Designing a minibinder against a Pseudomonas PilZ domain-containing protein

The target was a PilZ domain-containing protein from Pseudomonas.

Target sequence: MFASTQPLVVDELFMSLSERRFQRYHLTPGAFSRQRIRGTGLLAGIKGWKDCRVKDMSVAGALILAKQEHQLGSKIEVELETTDGTRMVFLGEVVNLGKDHNSNEHKIGMKIQAPKGGSAEAEFLDSLESRFKASA

Starting binder sequence: SKGKELFLKMYEFFQDVLMDDGFKEAVRRFKKAVLVIIKEFEKEPGKLSEEIKEILRKIVELFKKDEQTEEEAIEIAKLLQKLNDLLQ

Modelled complex:
């Protein structure tokens, strides 16, 4: 049994694992005229868009509240429309699930598929700091 | 228990890496920590429910290969989430 070495090894591992790579910003709901989510499977066009709220976002991920269930590993789209009329659709994958204890909504962790350079989506992600810096 | 304490701490970081890097990378990065934590749980086997024992066994089985496929990484993440829920 190698119990005498485990505390040091675990501390070392956790130190290397603890670093978040991207700053996350709390999104102010007043910045958007529309926030919606849908799946991307065969039935996605039939089921359509449903309202959601993106709580926070980084260049690589988003935390979303939604009333509908989603499954780990499923592909999703998230639509954001700014109050000035810019419509964006982010593609991604559900990588985490939980419940928001205040609203009883599903809490969905999304890994964002990097958008094409020059797109409205890419420019929005690059502008997260300037738009939401005070909310970080 | 020591296993529970270490797992809950590790799981917070695992969630962050999932959102940054996805299933395969998170599972690859956390494999060693998960296996160490499972050994901590096994030091007190009488404290483990049968459901927790089965989750731990499945995780160890999936980690027998050097690399995990995307589907295997998703399954490991599901098992870790279930373990987190049971330990709350």
């Amino acid at each position: 049994m190698f119990a005498s070495t485990q505390p040091l090894v675990v501390d070392e591992l956790f130190m290397s694992l603890s670093e978040r790579r991207f700053q996350r910003y709390h999104l102010t709901p007043g910045a958007f005229s529309r926030q919606r989510i849908r799946g991307t499977g065969l039935l996605a066009g039939i089921k359509g868009w449903k309202d959601c709220r993106v709580k926070d976002m980084s260049v690589a991920g988003a935390l979303i509240l939604a009333k509908q269930e989603h499954q780990l590993g499923s592909k999703i789209e998230v639509e954001l429309e700014t109050t000035d009329g810019t419509r964006m659709v982010f593609l991604g994958e559900v990588v985490n699930l939980g419940k928001d204890h205040n609203s009883n909504e599903h809490k969905i962790g999304m890994k964002i598929q990097a958008p094409k350079g020059g797109s409205a989506e890419a420019e929005f992600l690059d502008s997260l700091e300037s738009r939401f810096k005070a909310s970080a | 228990s020591k296993g529970k304490e270490l797992f809950l701490k590790m799981y917070e970081f695992f969630q962050d890496v999932l959102m940054d890097d996805g299933f395969k990378e998170a599972v690859r990065r956390f494999k060693k920590a998960v296996l160490v934590i499972i050994k901590e749980f096994e030091k007190e086997p009488g404290k483990l429910s049968e459901e927790i024992k089965e989750i731990l066994r499945k995780i160890v089985e999936l980690f027998k290969k050097d690399e995990q496929t995307e589907e295997e990484a998703i399954e490991i993440a599901k098992l870790l989430q279930k373990l987190n829920d049971l330990l709350q």

All structures and binding outcomes here were predicted by computation, and none was measured in an experiment.

1. The first round combined V17Q and M19F, and my read of the prediction was a large loss in affinity. In helix 1, binder V17 had only grazed target L17, while M19 lay against target R24, G61, A62 and G109. The mutant could not be placed reliably on the target, leaving no new contacts to interpret. A rigid ring may have fitted poorly where flexible methionine sat, but neither mutation was tested alone. The starting design remained the parent sequence.

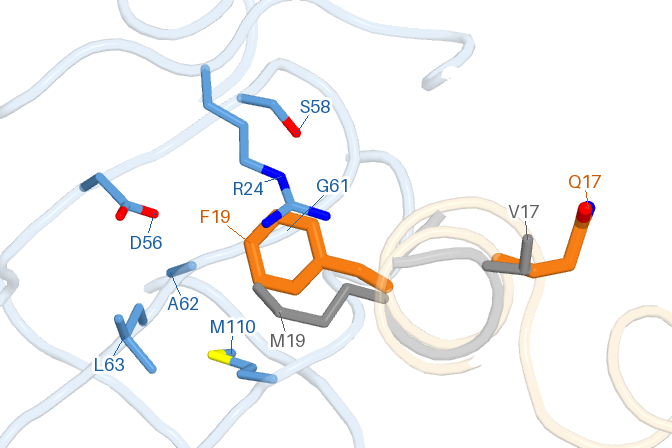
Binder M19F and V17Q with target R24, G61, A62 and L63, showing old side chains in gray, new ones in orange and target residues in blue. Dashes in these pictures mark polar contacts in a single prediction; a bond that most other predictions lack is treated as absent in the text.

2. The G22F mutant was predicted to bind far less avidly than the parent sequence. Binder G22, in the loop after helix 1, had brushed target K111, and with phenylalanine there no dependable binding mode emerged. Glycine takes little room and allows unusual backbone angles, either of which the loop may have needed. The mutation was dropped.

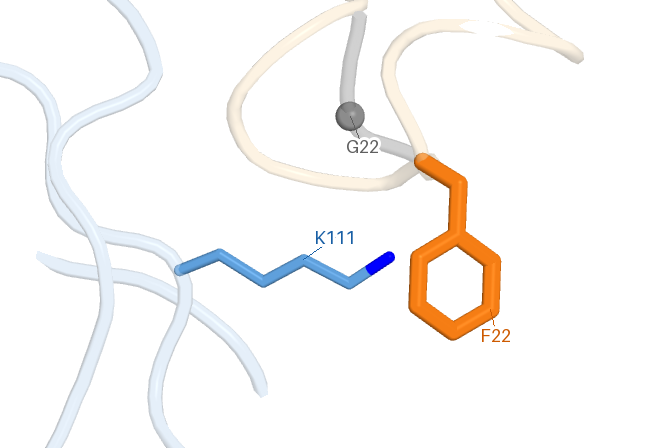
Binder G22F with target K111.

3. Basically, I74L pushed predicted binding upward. In helix 4, isoleucine had scarcely reached target L72 and G73, whereas leucine settled against both. Binder A33 also gained contact with target L13. Leucine branches farther from the backbone, which probably suited both the helix and this nonpolar patch. The mutant became the parent sequence.

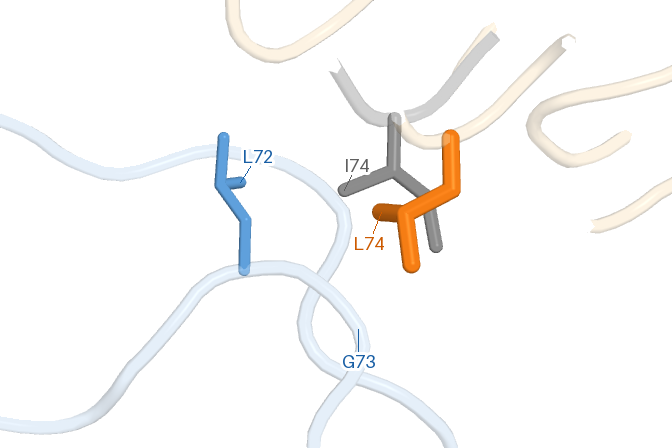
Binder I74L with target L72 and G73.

4. For K9R, I read the prediction as no real difference in affinity. Both side chains lay against target F14 from helix 1. Arginine lacked lysine's salt bridge to target D11, while binder K43 gained a hydrogen bond to target Q6. Either long, positive residue seemed acceptable, and the parent sequence was kept.

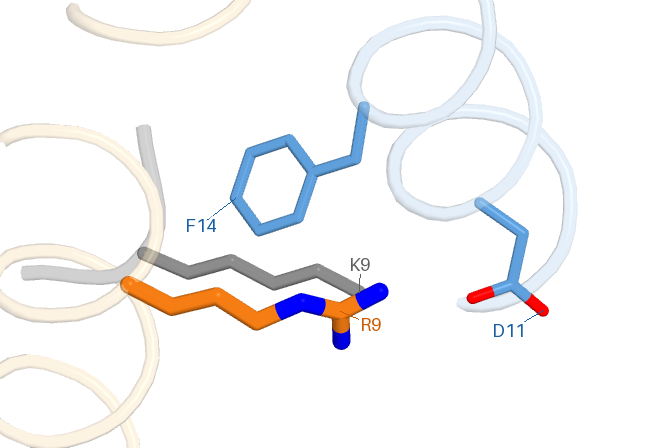
Binder K9R with target D11 and F14.

5. The M19W, R29T and K32R mutant was expected to bind the target much less avidly. Tryptophan stayed against target R24 and A62 but traded L63 and G109 for G61. In helix 2, binder T29 preserved contact with target L17, while R32 lost a faint contact with target L13. The bulky ring was a plausible but unproven cause, and all three mutations were discarded.

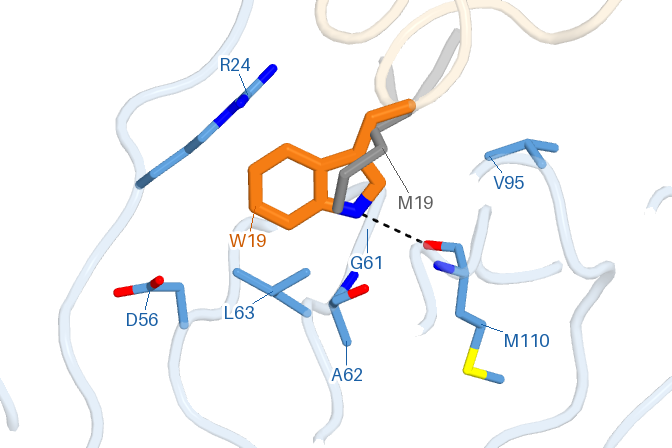
Binder M19W with target R24, G61, A62 and L63.

6. Together, Q15K, K32P and Q81H moved predicted binding upward. Binder K15 still leaned on target N96, though without glutamine's hydrogen bond, and P32 had no stable target contact. In helix 4, H81 gave up a hydrogen bond to the backbone of target L97 and rested against both L72 and L97. A flat ring may have suited those leucines, but with polar contacts lost, the gain was not readily explained. All three entered the parent sequence.

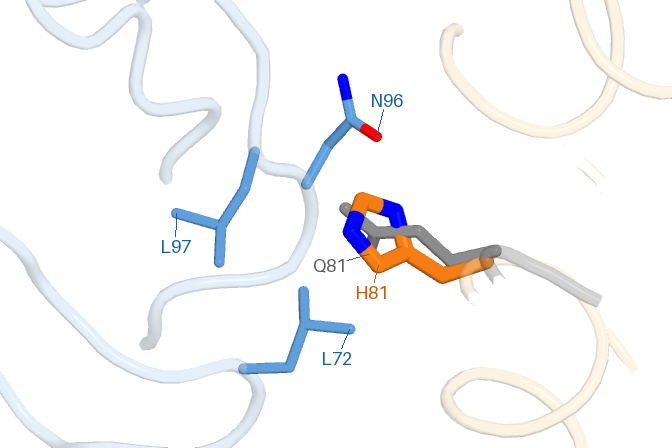
Binder Q81H with target L72, N96 and L97.

7. My read on K9R, F13D and D21Y was a probable gain in modelled affinity. Binder R9 now formed a salt bridge with target D11, while D13 gave up most of phenylalanine's contact with target F14 and S18. Binder Y21 replaced a salt bridge to target R21 with a hydrogen bond to the R20 backbone and contact with R20 and F22. Tyrosine's broad ring may have suited that loop, though its contribution was not isolated. All three were carried forward.

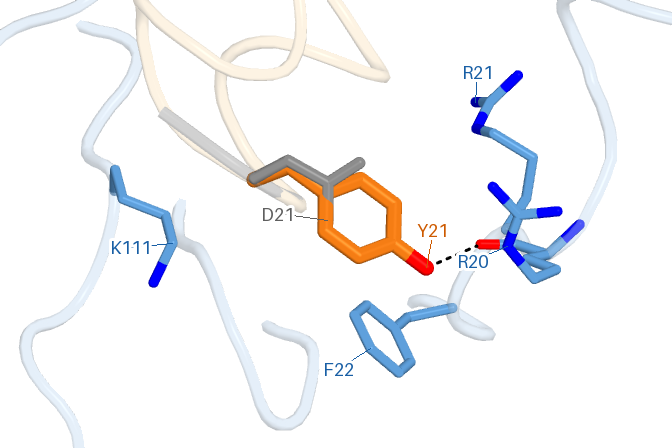
Binder D21Y with target R20, R21 and F22.

8. With D16S, Y21E and L74R, the binder was predicted to hold the target less avidly than the parent sequence did. Binder S16 offered only a hydrogen bond to target R21, where aspartate had paired with the charges of R21 and R24. Binder E21 lost tyrosine's hold on target R20 and F22. Binder R74 formed a salt bridge with target E93, but left L72 and approached the like charge of target K75. The new bridge apparently could not offset the losses, and the set was rejected.

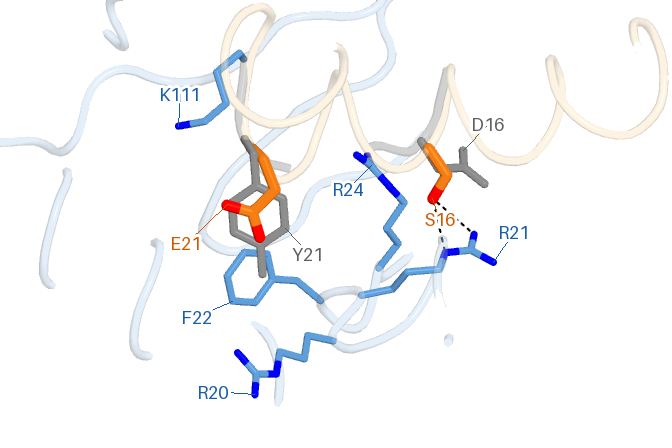
Binder D16S and Y21E with target R20, R21, F22 and R24.

9. In short, D16T and V17A pushed computed binding downward. Binder T16 only skimmed target R20 and R24, losing aspartate's salt bridges, and A17 lost valine's light contact with target L17 and R21. Binder R29 also let go of target L17 and E19. As in round 8, the result suggested that this arginine-rich loop favored a negative charge at binder position 16. The parent sequence stood.

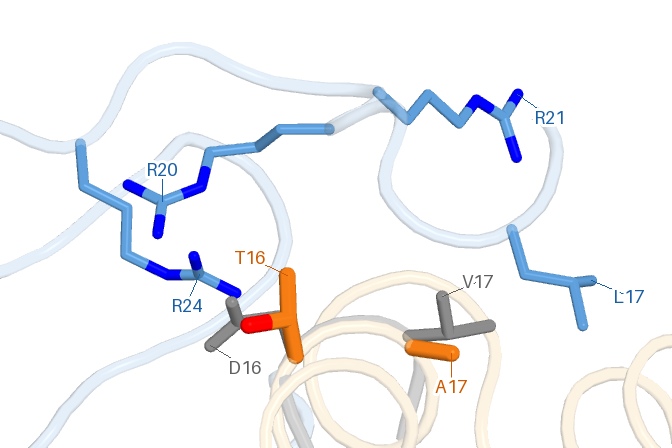
Binder D16T and V17A with target L17, R20, R21 and R24.

10. I read D13L with V36I as a gain in predicted affinity. Binder L13 lay against target F14, which aspartate had hardly reached, and I36 in helix 2 made slight new contact with target L13. Binder K15 also gained a backbone hydrogen bond with target N96. Both mutations added nonpolar surface beside a hydrophobic target helix, a likely reason for their joint benefit. This became the parent sequence.

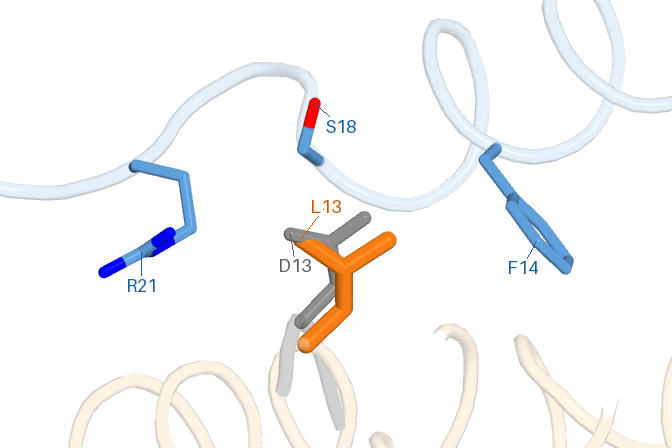
Binder D13L with target F14, S18 and R21.

11. The R9Q, L13V and D20Y mutant was modelled as binding far less avidly. Binder Q9 lost the salt bridge to target D11, and V13 shifted from target F14 to L17 and S18. Binder Y20 hydrogen-bonded to target R24 but surrendered aspartate's salt bridge to R21 and hydrogen bond to the F22 backbone. Binder D16 also lost target R21. The loss of charge pairing probably mattered, and none of the mutations was kept.

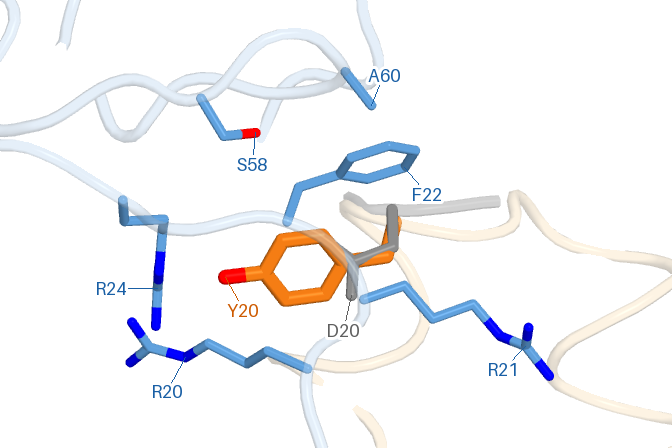
Binder D20Y with target R20, R21, F22 and R24.

12. Basically, K15A, M19N and R29Q drove predicted binding sharply downward. Binder A15 retained little contact with target N96. Binder N19 hydrogen-bonded to target R24 but no longer reached G109. Binder Q29 exchanged hydrogen bonds to the backbone of target L17 and E19 for one to R20, removing a close approach of like charges. The new polar contacts seemed poor compensation for losing the longer side chains, and the parent sequence was unchanged.

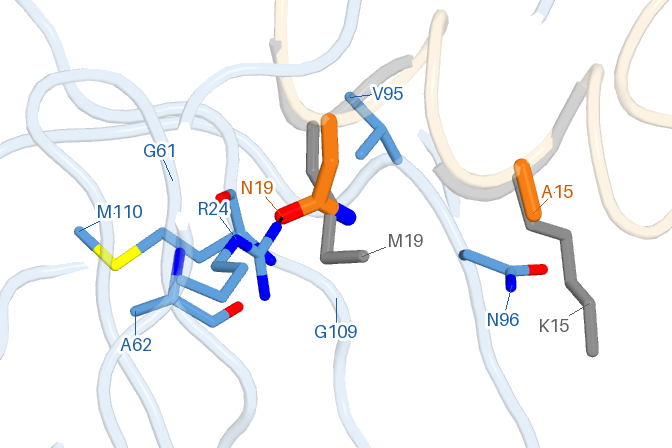
Binder M19N and K15A with target R24, N96 and G109.

13. My read on V17A, Y21E and H81E was a probable loss in computed affinity. Binder A17 again had no lasting contact, E21 left target R20 and F22 and merely grazed K111, and E81 kept target L72 but lost L97. Binder D16 and D20 also lost their salt bridges to target R21. Adding acids near a basic loop was evidently not enough, perhaps because both rings had supplied useful surface. The mutations were set aside.

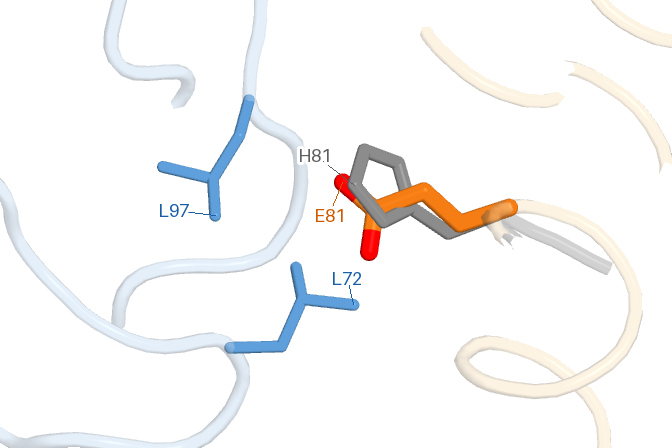
Binder H81E with target L72 and L97.

14. The L18S, P32K and H81Q mutant was expected to bind less avidly than the parent sequence. In helix 1, binder S18 stayed against target V95 and added a hydrogen bond to N96, while K32 brushed target L13. Binder Q81 made only faint contact with the target leucines that histidine had covered. Reduced nonpolar contact may have outweighed the new bond, and the mutant was not retained.

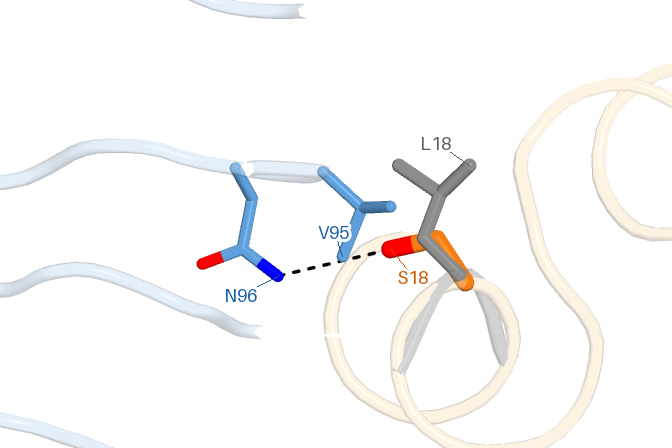
Binder L18S with target V95 and N96.

15. K15M and F30L together pushed modelled binding far downward. Binder M15 reached target L63 but lost the backbone hydrogen bond with N96, while L30 in helix 2 still met target L17. Farther away, binder D20 lost its polar bonds to target R21 and F22, and Y21 slipped off F22. The damage may therefore have been indirect, through a shift in how the binder sat. Both mutations were dropped.

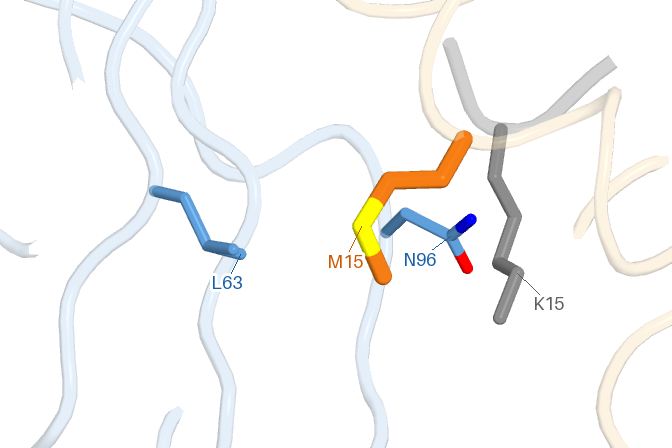
Binder K15M with target L63 and N96.

16. For M10L with G22D, my reading of the prediction was a large loss in affinity. Local contacts did not explain it: binder L10 still met target F14, and D22, like glycine, only skimmed target K111. However, binder D16 and D20 both lost their salt bridges to target R21, with D16 turning to R20. Given round 2, replacing the loop glycine was the likelier cause. The parent sequence stayed.

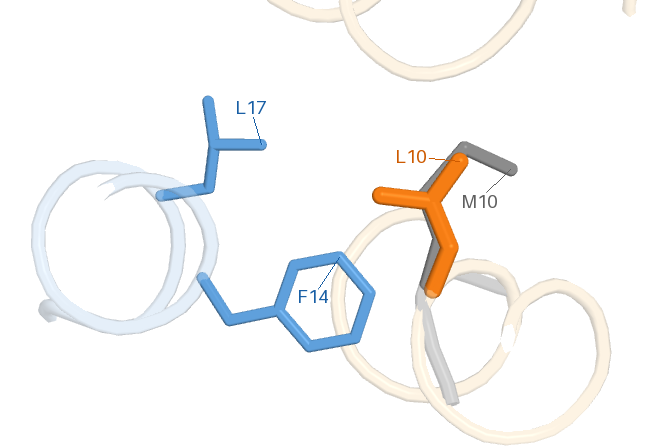
Binder M10L with target F14 and L17.

17. The L18I and H81Q mutant was predicted to bind much less avidly. Binder I18 kept contact with target V95, and Q81 hydrogen-bonded to the backbone of target L97 but left L72. Elsewhere, binder D20 lost its salt bridge to target R21, and R29 lost target L17. Isoleucine's branching near the backbone may have nudged helix 1, though the local changes hardly accounted for so large a drop. Neither mutation was adopted.

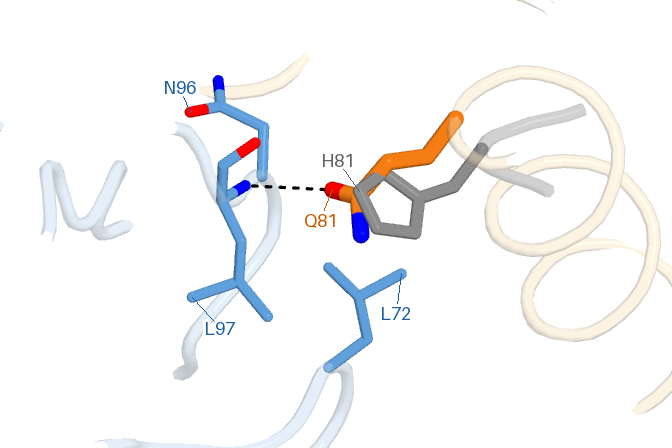
Binder H81Q with target L72, N96 and L97.

18. Overall, L8F, M19F and H81Q sent predicted binding steeply downward. Binder position 8 had no persistent target contact with either residue, and Q81 only grazed target L72 and L97. Binder F19 added contact with target V95 and M110, but neighboring D20 lost its bridge to target R21, and Y21 lost target R20 and F22. The ring may have gained its contacts by displacing its neighbors. The parent sequence was retained.

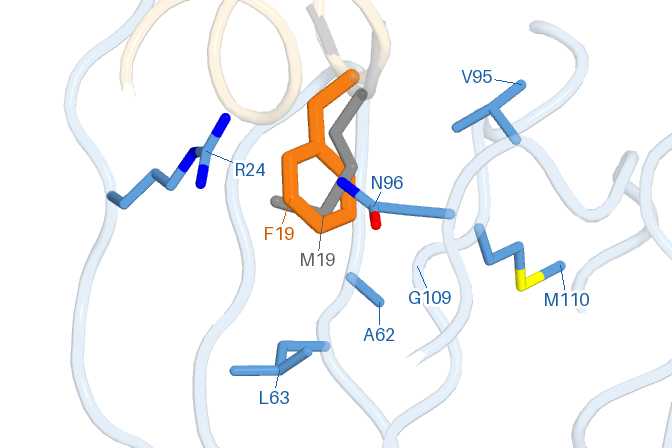
Binder M19F with target R24, V95, G109 and M110.

19. My read on L18M, M19F and I36V was a large loss in predicted affinity. Binder M18 still met target V95, while V36 traded a light touch on target L13 for one on Q6. Binder F19 left target G109 for G61, A62 and L63. Binder K15 lost its hydrogen bond with target N96, and D16 switched from target R21 to R20. Phenylalanine again seemed to unsettle nearby contacts, and the set was rejected.

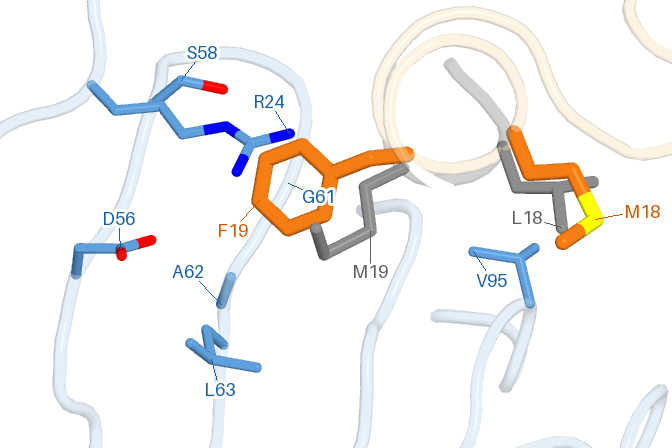
Binder M19F and L18M with target R24, G61, A62, L63 and V95.

The best design was the one from round 10, which was predicted to bind far better than the start and had a confidently modelled interface. Relative to the start, it carried K9R, F13L, Q15K, D21Y, K32P, V36I, I74L and Q81H.

Final binder sequence: SKGKELFLRMYELFKDVLMDYGFKEAVRRFKPAVLIIIKEFEKEPGKLSEEIKEILRKIVELFKKDEQTEEEALEIAKLLHKLNDLLQ

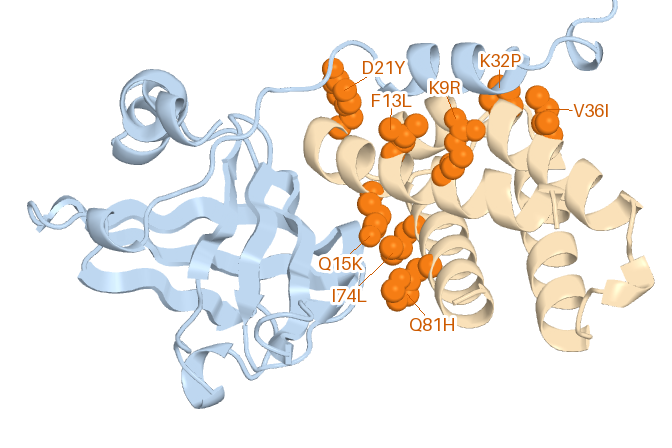
The whole final complex, with the target in pale blue, the binder in pale orange and side chains that differ from the start as orange spheres.

The predictions favored nonpolar side chains along the target helix bearing V10, F14, L13 and L17, supplied by binder L6, M10, L13, F30 and A33. At its edge, a long positive residue at binder position 9 could pair with target D11. The target's strands and adjoining loop were covered by binder L18 and F23 at V95, K15 at N96, L74 at G73, and K78 and H81 at L72, with H81 also reaching L97. Leucine at binder position 74 was the only improvement isolated as a single mutation.

At the target's arginine-rich loop, the predictions favored aspartates at binder positions 16 and 20 to pair with target R21, tyrosine at 21 against target F22, and the long side chain of binder R29 reaching the target backbone. Flexible methionine was preferred at binder position 19, against target R24 and G109, and glycine at 22.

The predictions argued against replacing binder G22, putting an aromatic or short polar residue at 19, neutralizing 16 or 20, or giving up L18, Y21 or H81. Apart from G22F, that evidence came from combined mutations, so individual blame remained uncertain. The most consistent warning was a new local contact that came at the cost of the salt bridges to target R21.